# Swapping side chains on a nanobody against a Devosia YdhG-like protein

The target is a YdhG-like domain-containing protein from Devosia.

Target sequence: MISQSELDAILAQQPESVRQLCRQVVRLLANVAGLTGSVKLGWRSVNFRHEVAGLVCAVFPHDDRVAIYFENGRQLEDRDGLLEGSHLKKGRFLRLYPGEPVPETAIVMLVAEAVALKL

Starting nanobody, numbered sequentially along the chain: QVQLQESGGGLVQAGGSLRLSCTTSGRTSSILGVSWFRQAPGEEREFVGAIFWRIGFTYYADSVKGRFTISRDNAKNTFYLQMNSLKTEDTAVYYCAALARRPGNPSFSSWYWGQGTQVTVSS

All structures and binding effects here are computed rather than measured, so they may be mistaken.

## R102Y

Would you expect R102Y to destabilise the complex? Yes, it is predicted to. The binder's Arg102, in CDR3, grazes the target's Glu77, whereas tyrosine finds no lasting partner. Losing a positive charge near that acid may be the cost. The starting design remains the parent sequence, on which each mutant is built until one improves on it.

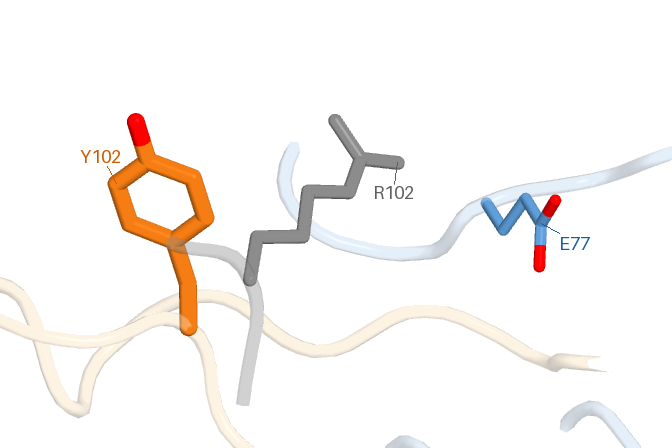
R102Y beside the target's Glu77, with the old side chain gray, the new one orange and target residues blue. Throughout, dashed lines are the polar contacts of just the one model drawn; only those that persist from model to model count as bonds in the text.

## L32G+R54T

What's the binding verdict on L32G+R54T? Unfavorable: much weaker predicted binding. The binder's Leu32 (CDR1) and Arg54 (CDR2) only brush the target's Ala116 and Leu119, respectively. The mutant cannot be placed reliably, so contacts cannot explain the drop, though glycine may loosen CDR1.

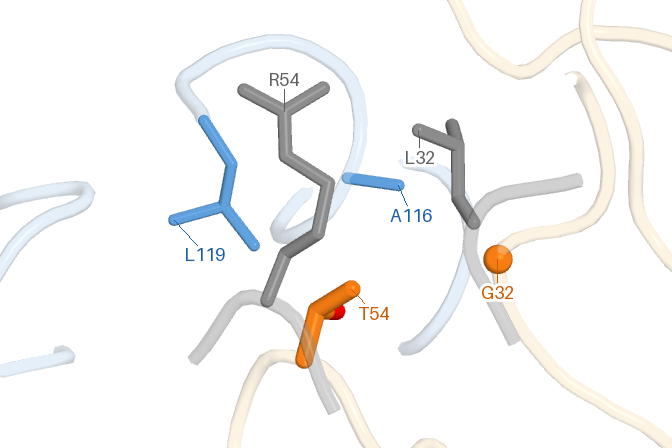
L32G+R54T with the target's Ala116 and Leu119.

## I55V+R101K

Where does I55V+R101K stand relative to the parent sequence? Behind it in predicted binding. In CDR2, Val55 keeps isoleucine's contacts with the target's Val115 and Leu119 and adds a backbone hydrogen bond to His50. In CDR3, lysine loses Arg101's hydrogen bonds to the target backbone at Ala116 and Leu119. That looks the likelier cause, but the swaps come together.

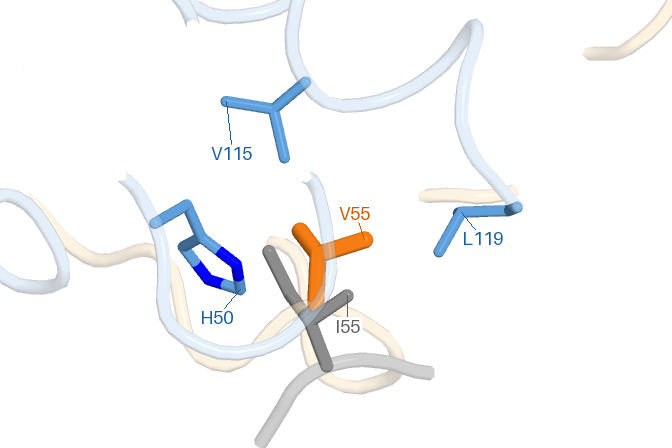
I55V with the target's His50, Val115 and Leu119.

## I55H+F57V

Does I55H+F57V leave the target bound more firmly? No, less firmly, as modelled. In CDR2, His55 keeps the target's Leu119 but trades Val115 for Val52, while Val57 meets the target's His50 instead of Val32. Both swaps reduce hydrophobic bulk, which may suit this greasy patch poorly.

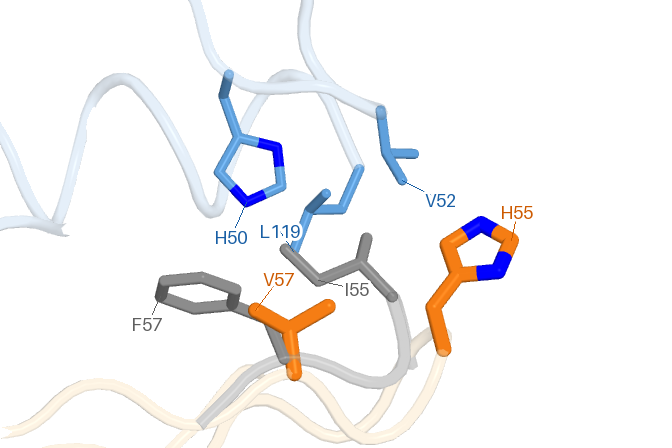
I55H+F57V with the target's His50, Val52 and Leu119, the old binder overlaid on the new pose.

## R101Y

True or false: the R101Y mutant binds less tightly than the parent sequence. True, according to the prediction. Tyrosine merely skims the target's Ala116, and arginine's hydrogen bonds to the backbone disappear. As lysine loses them too, arginine's long reach and forked hydrogen-bonding tip probably matter here.

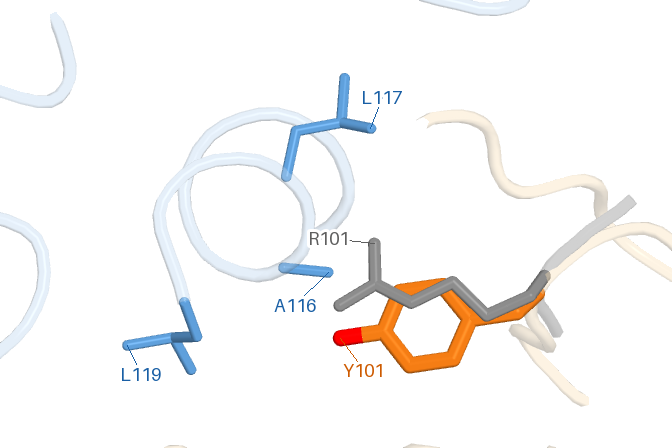
R101Y with the target's Ala116, Leu117 and Leu119.

## L32H+R54E

Should L32H+R54E destabilise the complex? No, predicted stability stays about the same, and the parent sequence is retained. The binder's His32 leans more fully on the target's Ala116, and Glu54 stays at the fringe of Leu119 despite the reversed charge. The binder shifts, exchanging some framework contacts for CDR2 contacts with the target's Met109, perhaps an even trade.

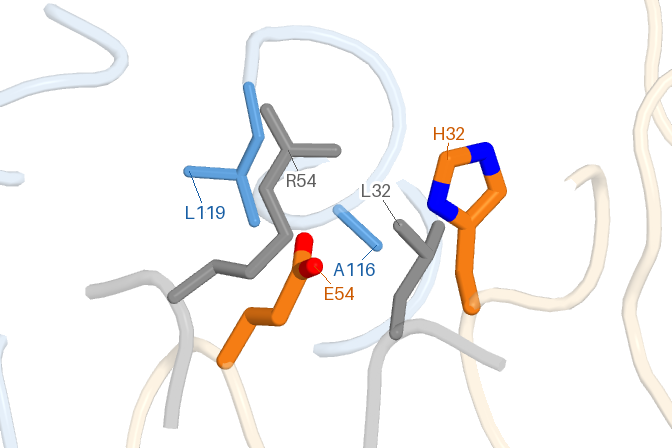
L32H+R54E with the target's Ala116 and Leu119.

## I55K+L99H

What's the verdict on I55K+L99H? Unfavorable: weaker computed binding. The binder's Lys55 lets go of the target's Val115 and Leu119, plausibly because a charged tip fits badly against hydrocarbon. In CDR3, His99 keeps the target's Glu113 but loses Ala112, and the binder moves.

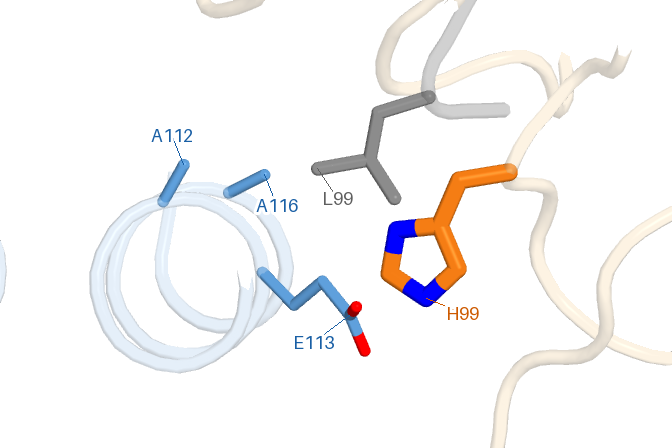
L99H with the target's Ala112, Glu113 and Ala116.

## R54K+I55L

How does R54K+I55L compare with the parent sequence? It comes out ahead in predicted binding, and both swaps carry forward. The binder's Lys54, like arginine, hardly reaches the target. Its Leu55 keeps the target's Val115 and Leu119, adds Ala112 and Ala116, and makes a backbone hydrogen bond to His50. Leucine branches farther from the backbone than isoleucine, which may fit this helix better, although neither swap is tested alone.

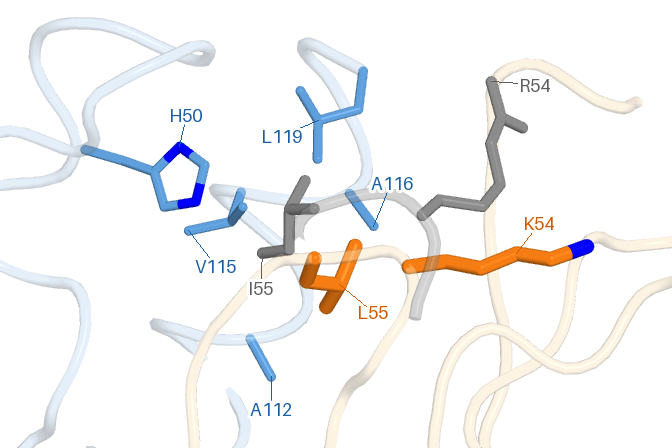
R54K+I55L with the target's His50, Ala112, Val115, Ala116 and Leu119.

## Y59H+S109A

Is the target held more firmly with Y59H+S109A? Yes, as modelled, and this mutant becomes the parent sequence. In CDR2, the smaller His59 keeps the target's Val108 and releases Leu28. In CDR3, Ala109 replaces serine's glancing contacts with a nonpolar contact to the target's Leu117.

The binder also resettles, bringing its Leu32 against the target's Ala116 and Leu117, and its Ala50 against Met109. Either swap could be responsible.

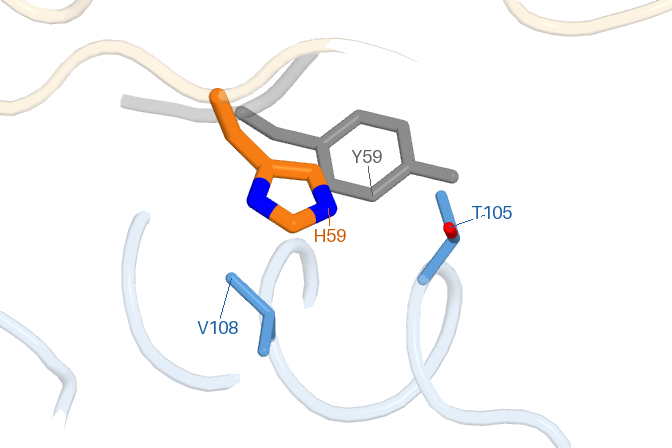
Y59H with the target's Thr105 and Val108, the old binder overlaid on the new pose.

## L55F

True or false: L55F loosens binding. True, and the predicted loss is large. Phenylalanine keeps the target's Leu119 but leaves Ala112, Val115 and Ala116 for His50 and Val52. The ring seems too bulky for leucine's place against the helix, suggesting that shape matters along with hydrophobicity.

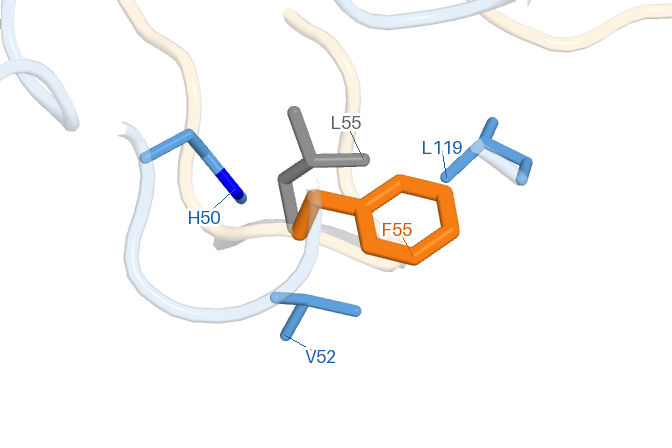
L55F with the target's His50, Val52 and Leu119, the old binder overlaid on the new pose.

## F57Y+H59Y

Would you expect F57Y+H59Y to destabilise the complex? Yes, severely, in the prediction. The binder's Phe57 lies among the target's Val32, Val108 and Ala112, with His59 also against Val108. Both tyrosines end up around the target's Ala33 instead. A hydroxyl at binder position 57 may be hard to bury in that nonpolar site.

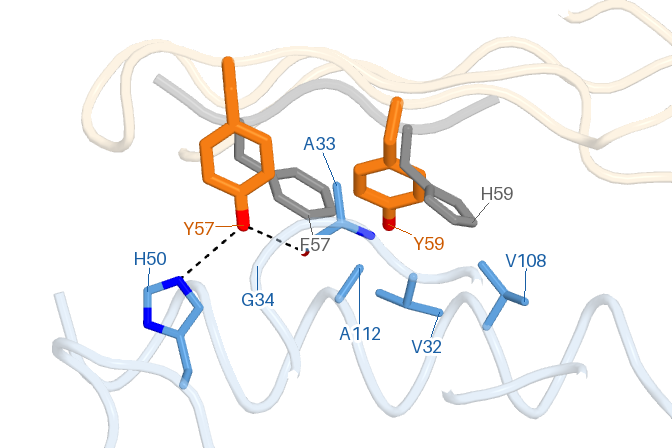
F57Y+H59Y with the target's Val32, Ala33, Gly34, His50, Val108 and Ala112, the old binder overlaid on the new pose.

## F57Y+A109L

What's the binding verdict on F57Y+A109L? Unfavorable: far weaker modelled binding. The binder's Leu109 reaches the target's Glu113 and Ala116 as well as Leu117, but the pose changes and Tyr57 again leaves the target's Val108 and Ala112. That repetition casts suspicion on F57Y without isolating it.

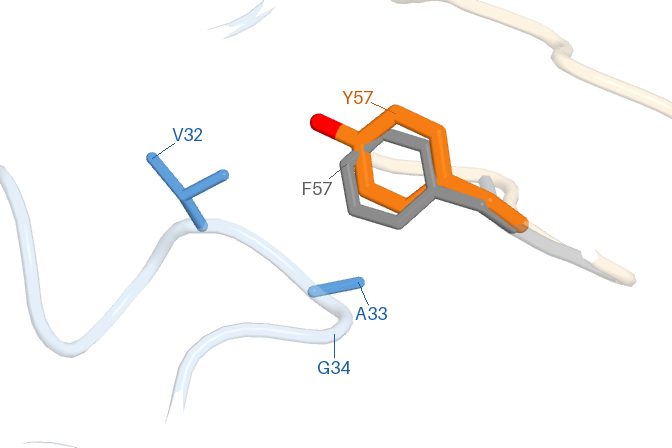
F57Y with the target's Val32, Ala33 and Gly34, the old binder overlaid on the new pose.

## H59Y+P106G

Where does H59Y+P106G stand against the parent sequence? Far behind in computed binding. The binder's Tyr59 adds the target's Asn31 and Val32, while Gly106 in CDR3 loses proline's faint contact with Leu117. The binder shifts, pulling its Leu32 off the target's Ala116 and Leu117. The larger ring or a floppier loop could be to blame.

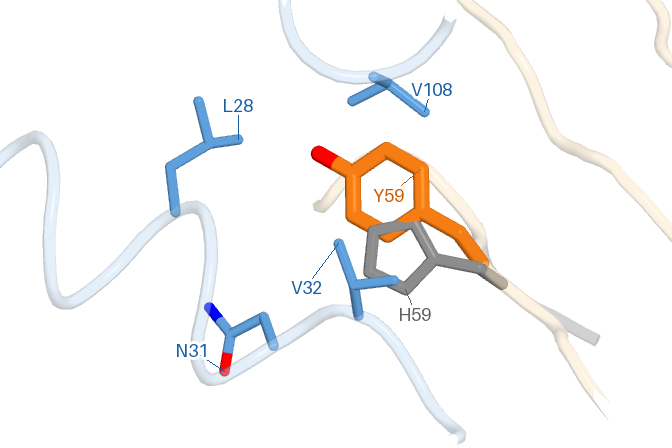
H59Y with the target's Leu28, Asn31, Val32 and Val108, the old binder overlaid on the new pose.

## S107T

Does S107T give a firmer hold on the target? No, the predicted hold is weaker. This CDR3 serine grazes the target's Gln75 and Leu117, and threonine grazes Ala116 and Leu117, so local contacts explain little. The cost may lie in an accompanying shift that again strips the binder's Leu32 of its helix contacts.

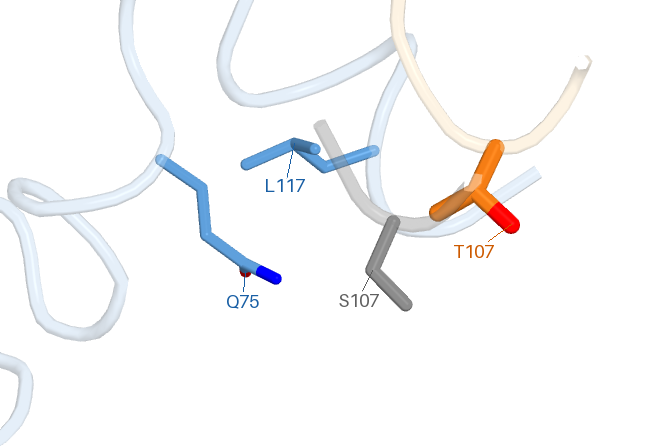
S107T with the target's Gln75 and Leu117.

## L55I+A109S

True or false: L55I+A109S binds less tightly than the parent sequence. True, by a wide predicted margin. Both swaps restore starting residues. The binder's Ile55 misses the target's Ala116, Ser109 gives up the target's Leu117, and the framework slips back toward its original contacts. This supports leucine and alanine as a pair, without dividing the credit.

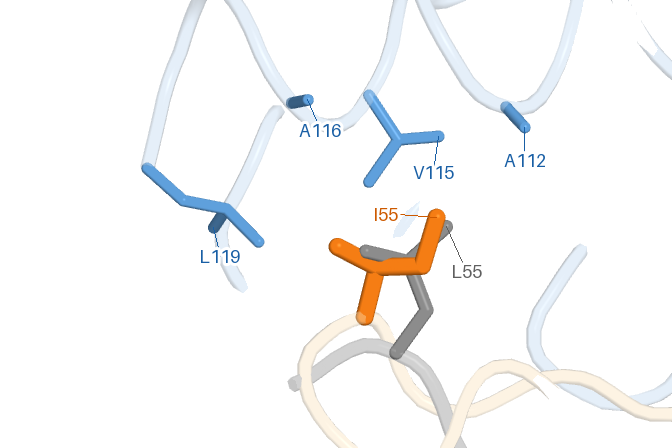
L55I with the target's Ala112, Val115, Ala116 and Leu119.

## W111Y

Would W111Y destabilise the complex? No, it is predicted to stabilise it, and the swap joins the parent sequence. In CDR3, tyrosine stays against the target's Glu77 and Arg79 while giving up tryptophan's Met109 contact and backbone hydrogen bond to Glu77. Meanwhile, the binder's Leu99 reaches that glutamate and its Arg102 forms a salt bridge with it. The smaller ring may let CDR3 settle closer to this charged loop.

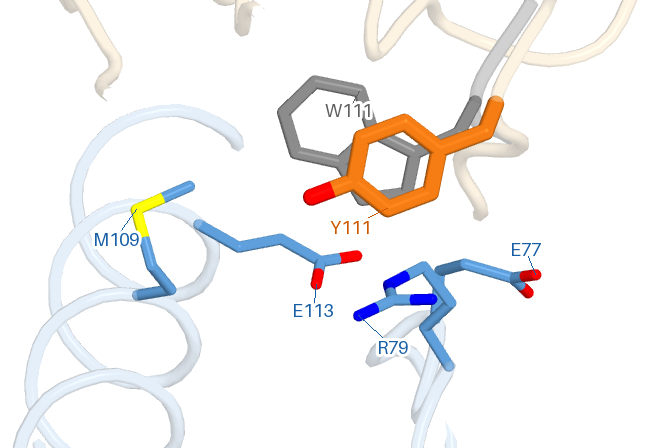
W111Y with the target's Glu77, Arg79, Met109 and Glu113.

## S107N+A109R

What's the verdict on S107N+A109R? Unfavorable: much weaker predicted binding. The binder's Asn107 remains peripheral. Its Arg109 gains a hydrogen bond to the backbone of the target's Leu117, but its Arg101 loses one there, and its Leu55 and Leu99 also shed contacts. The new arginine may be crowding out an established one.

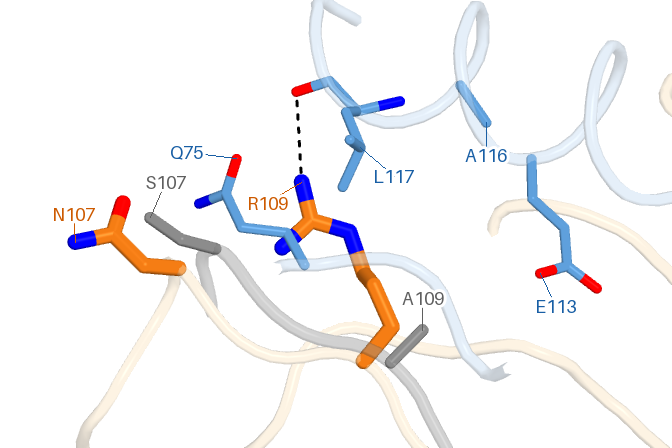
S107N+A109R with the target's Gln75, Glu113, Ala116 and Leu117.

## K54R+F108Y

Where does K54R+F108Y land relative to the parent sequence? Level with it in predicted binding, so neither swap is kept. The binder's Arg54 bonds to the backbone of the target's Leu119, which lysine only brushes. Its Tyr108 keeps phenylalanine's contacts with the target's Arg74 and Gln75 and adds a hydrogen bond to Arg74. These bonds may simply replace ones made with water.

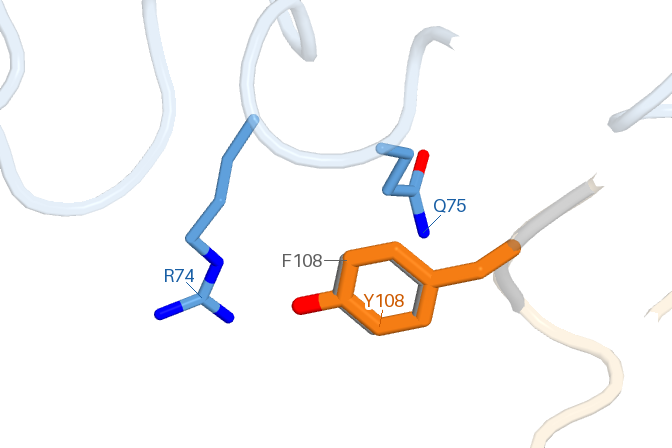
F108Y with the target's Arg74 and Gln75.

## R54K+I55L+Y59H+S109A+W111Y

The best design overall carries these five swaps, and its predicted binding is far better than the starting nanobody's, with a confidently modelled interface.

Final sequence: QVQLQESGGGLVQAGGSLRLSCTTSGRTSSILGVSWFRQAPGEEREFVGAIFWKLGFTHYADSVKGRFTISRDNAKNTFYLQMNSLKTEDTAVYYCAALARRPGNPSFASYYWGQGTQVTVSS

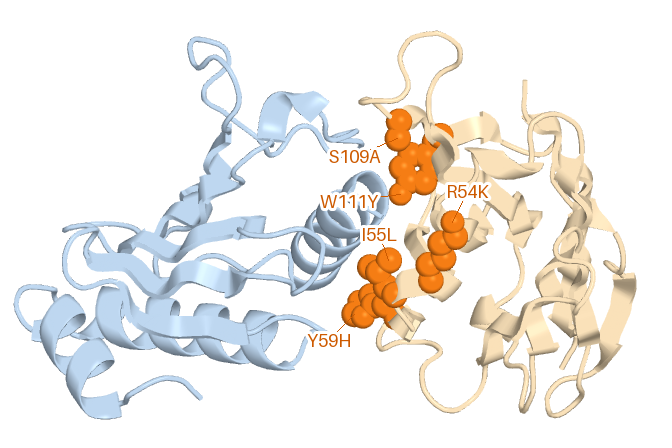
The final complex, with the target pale blue, the binder pale orange and the side chains that differ from the start as orange spheres.

## What this target wants

The predictions favor closely fitting hydrophobic side chains along the target's helix from Thr105 to Leu117. On the binder, that means leucine at 55 and phenylalanine at 57, supported by Leu32, Phe47, Ala50 and Phe52. They also favor histidine at 59, which finishes hydrogen-bonded to the target's Thr105, together with a small alanine at 109.

For the polar contacts, they favor arginine at binder position 101 to bond with the backbone at the helix's end. The target's Glu77 and Arg79 are best served by the binder's Tyr111, with Leu99 and Arg102 also engaging the glutamate, while the binder's Phe108 covers the target's Arg74 and Gln75.

On single-swap evidence, the binder should avoid phenylalanine at 55, tyrosine at 101 or 102, and threonine at 107. Paired swaps warn, less certainly, against polar residues at 55, tyrosine at 57 or 59, bulk at 109, and glycine at 32 or 106. An extra hydrogen bond is no guarantee of stronger predicted binding.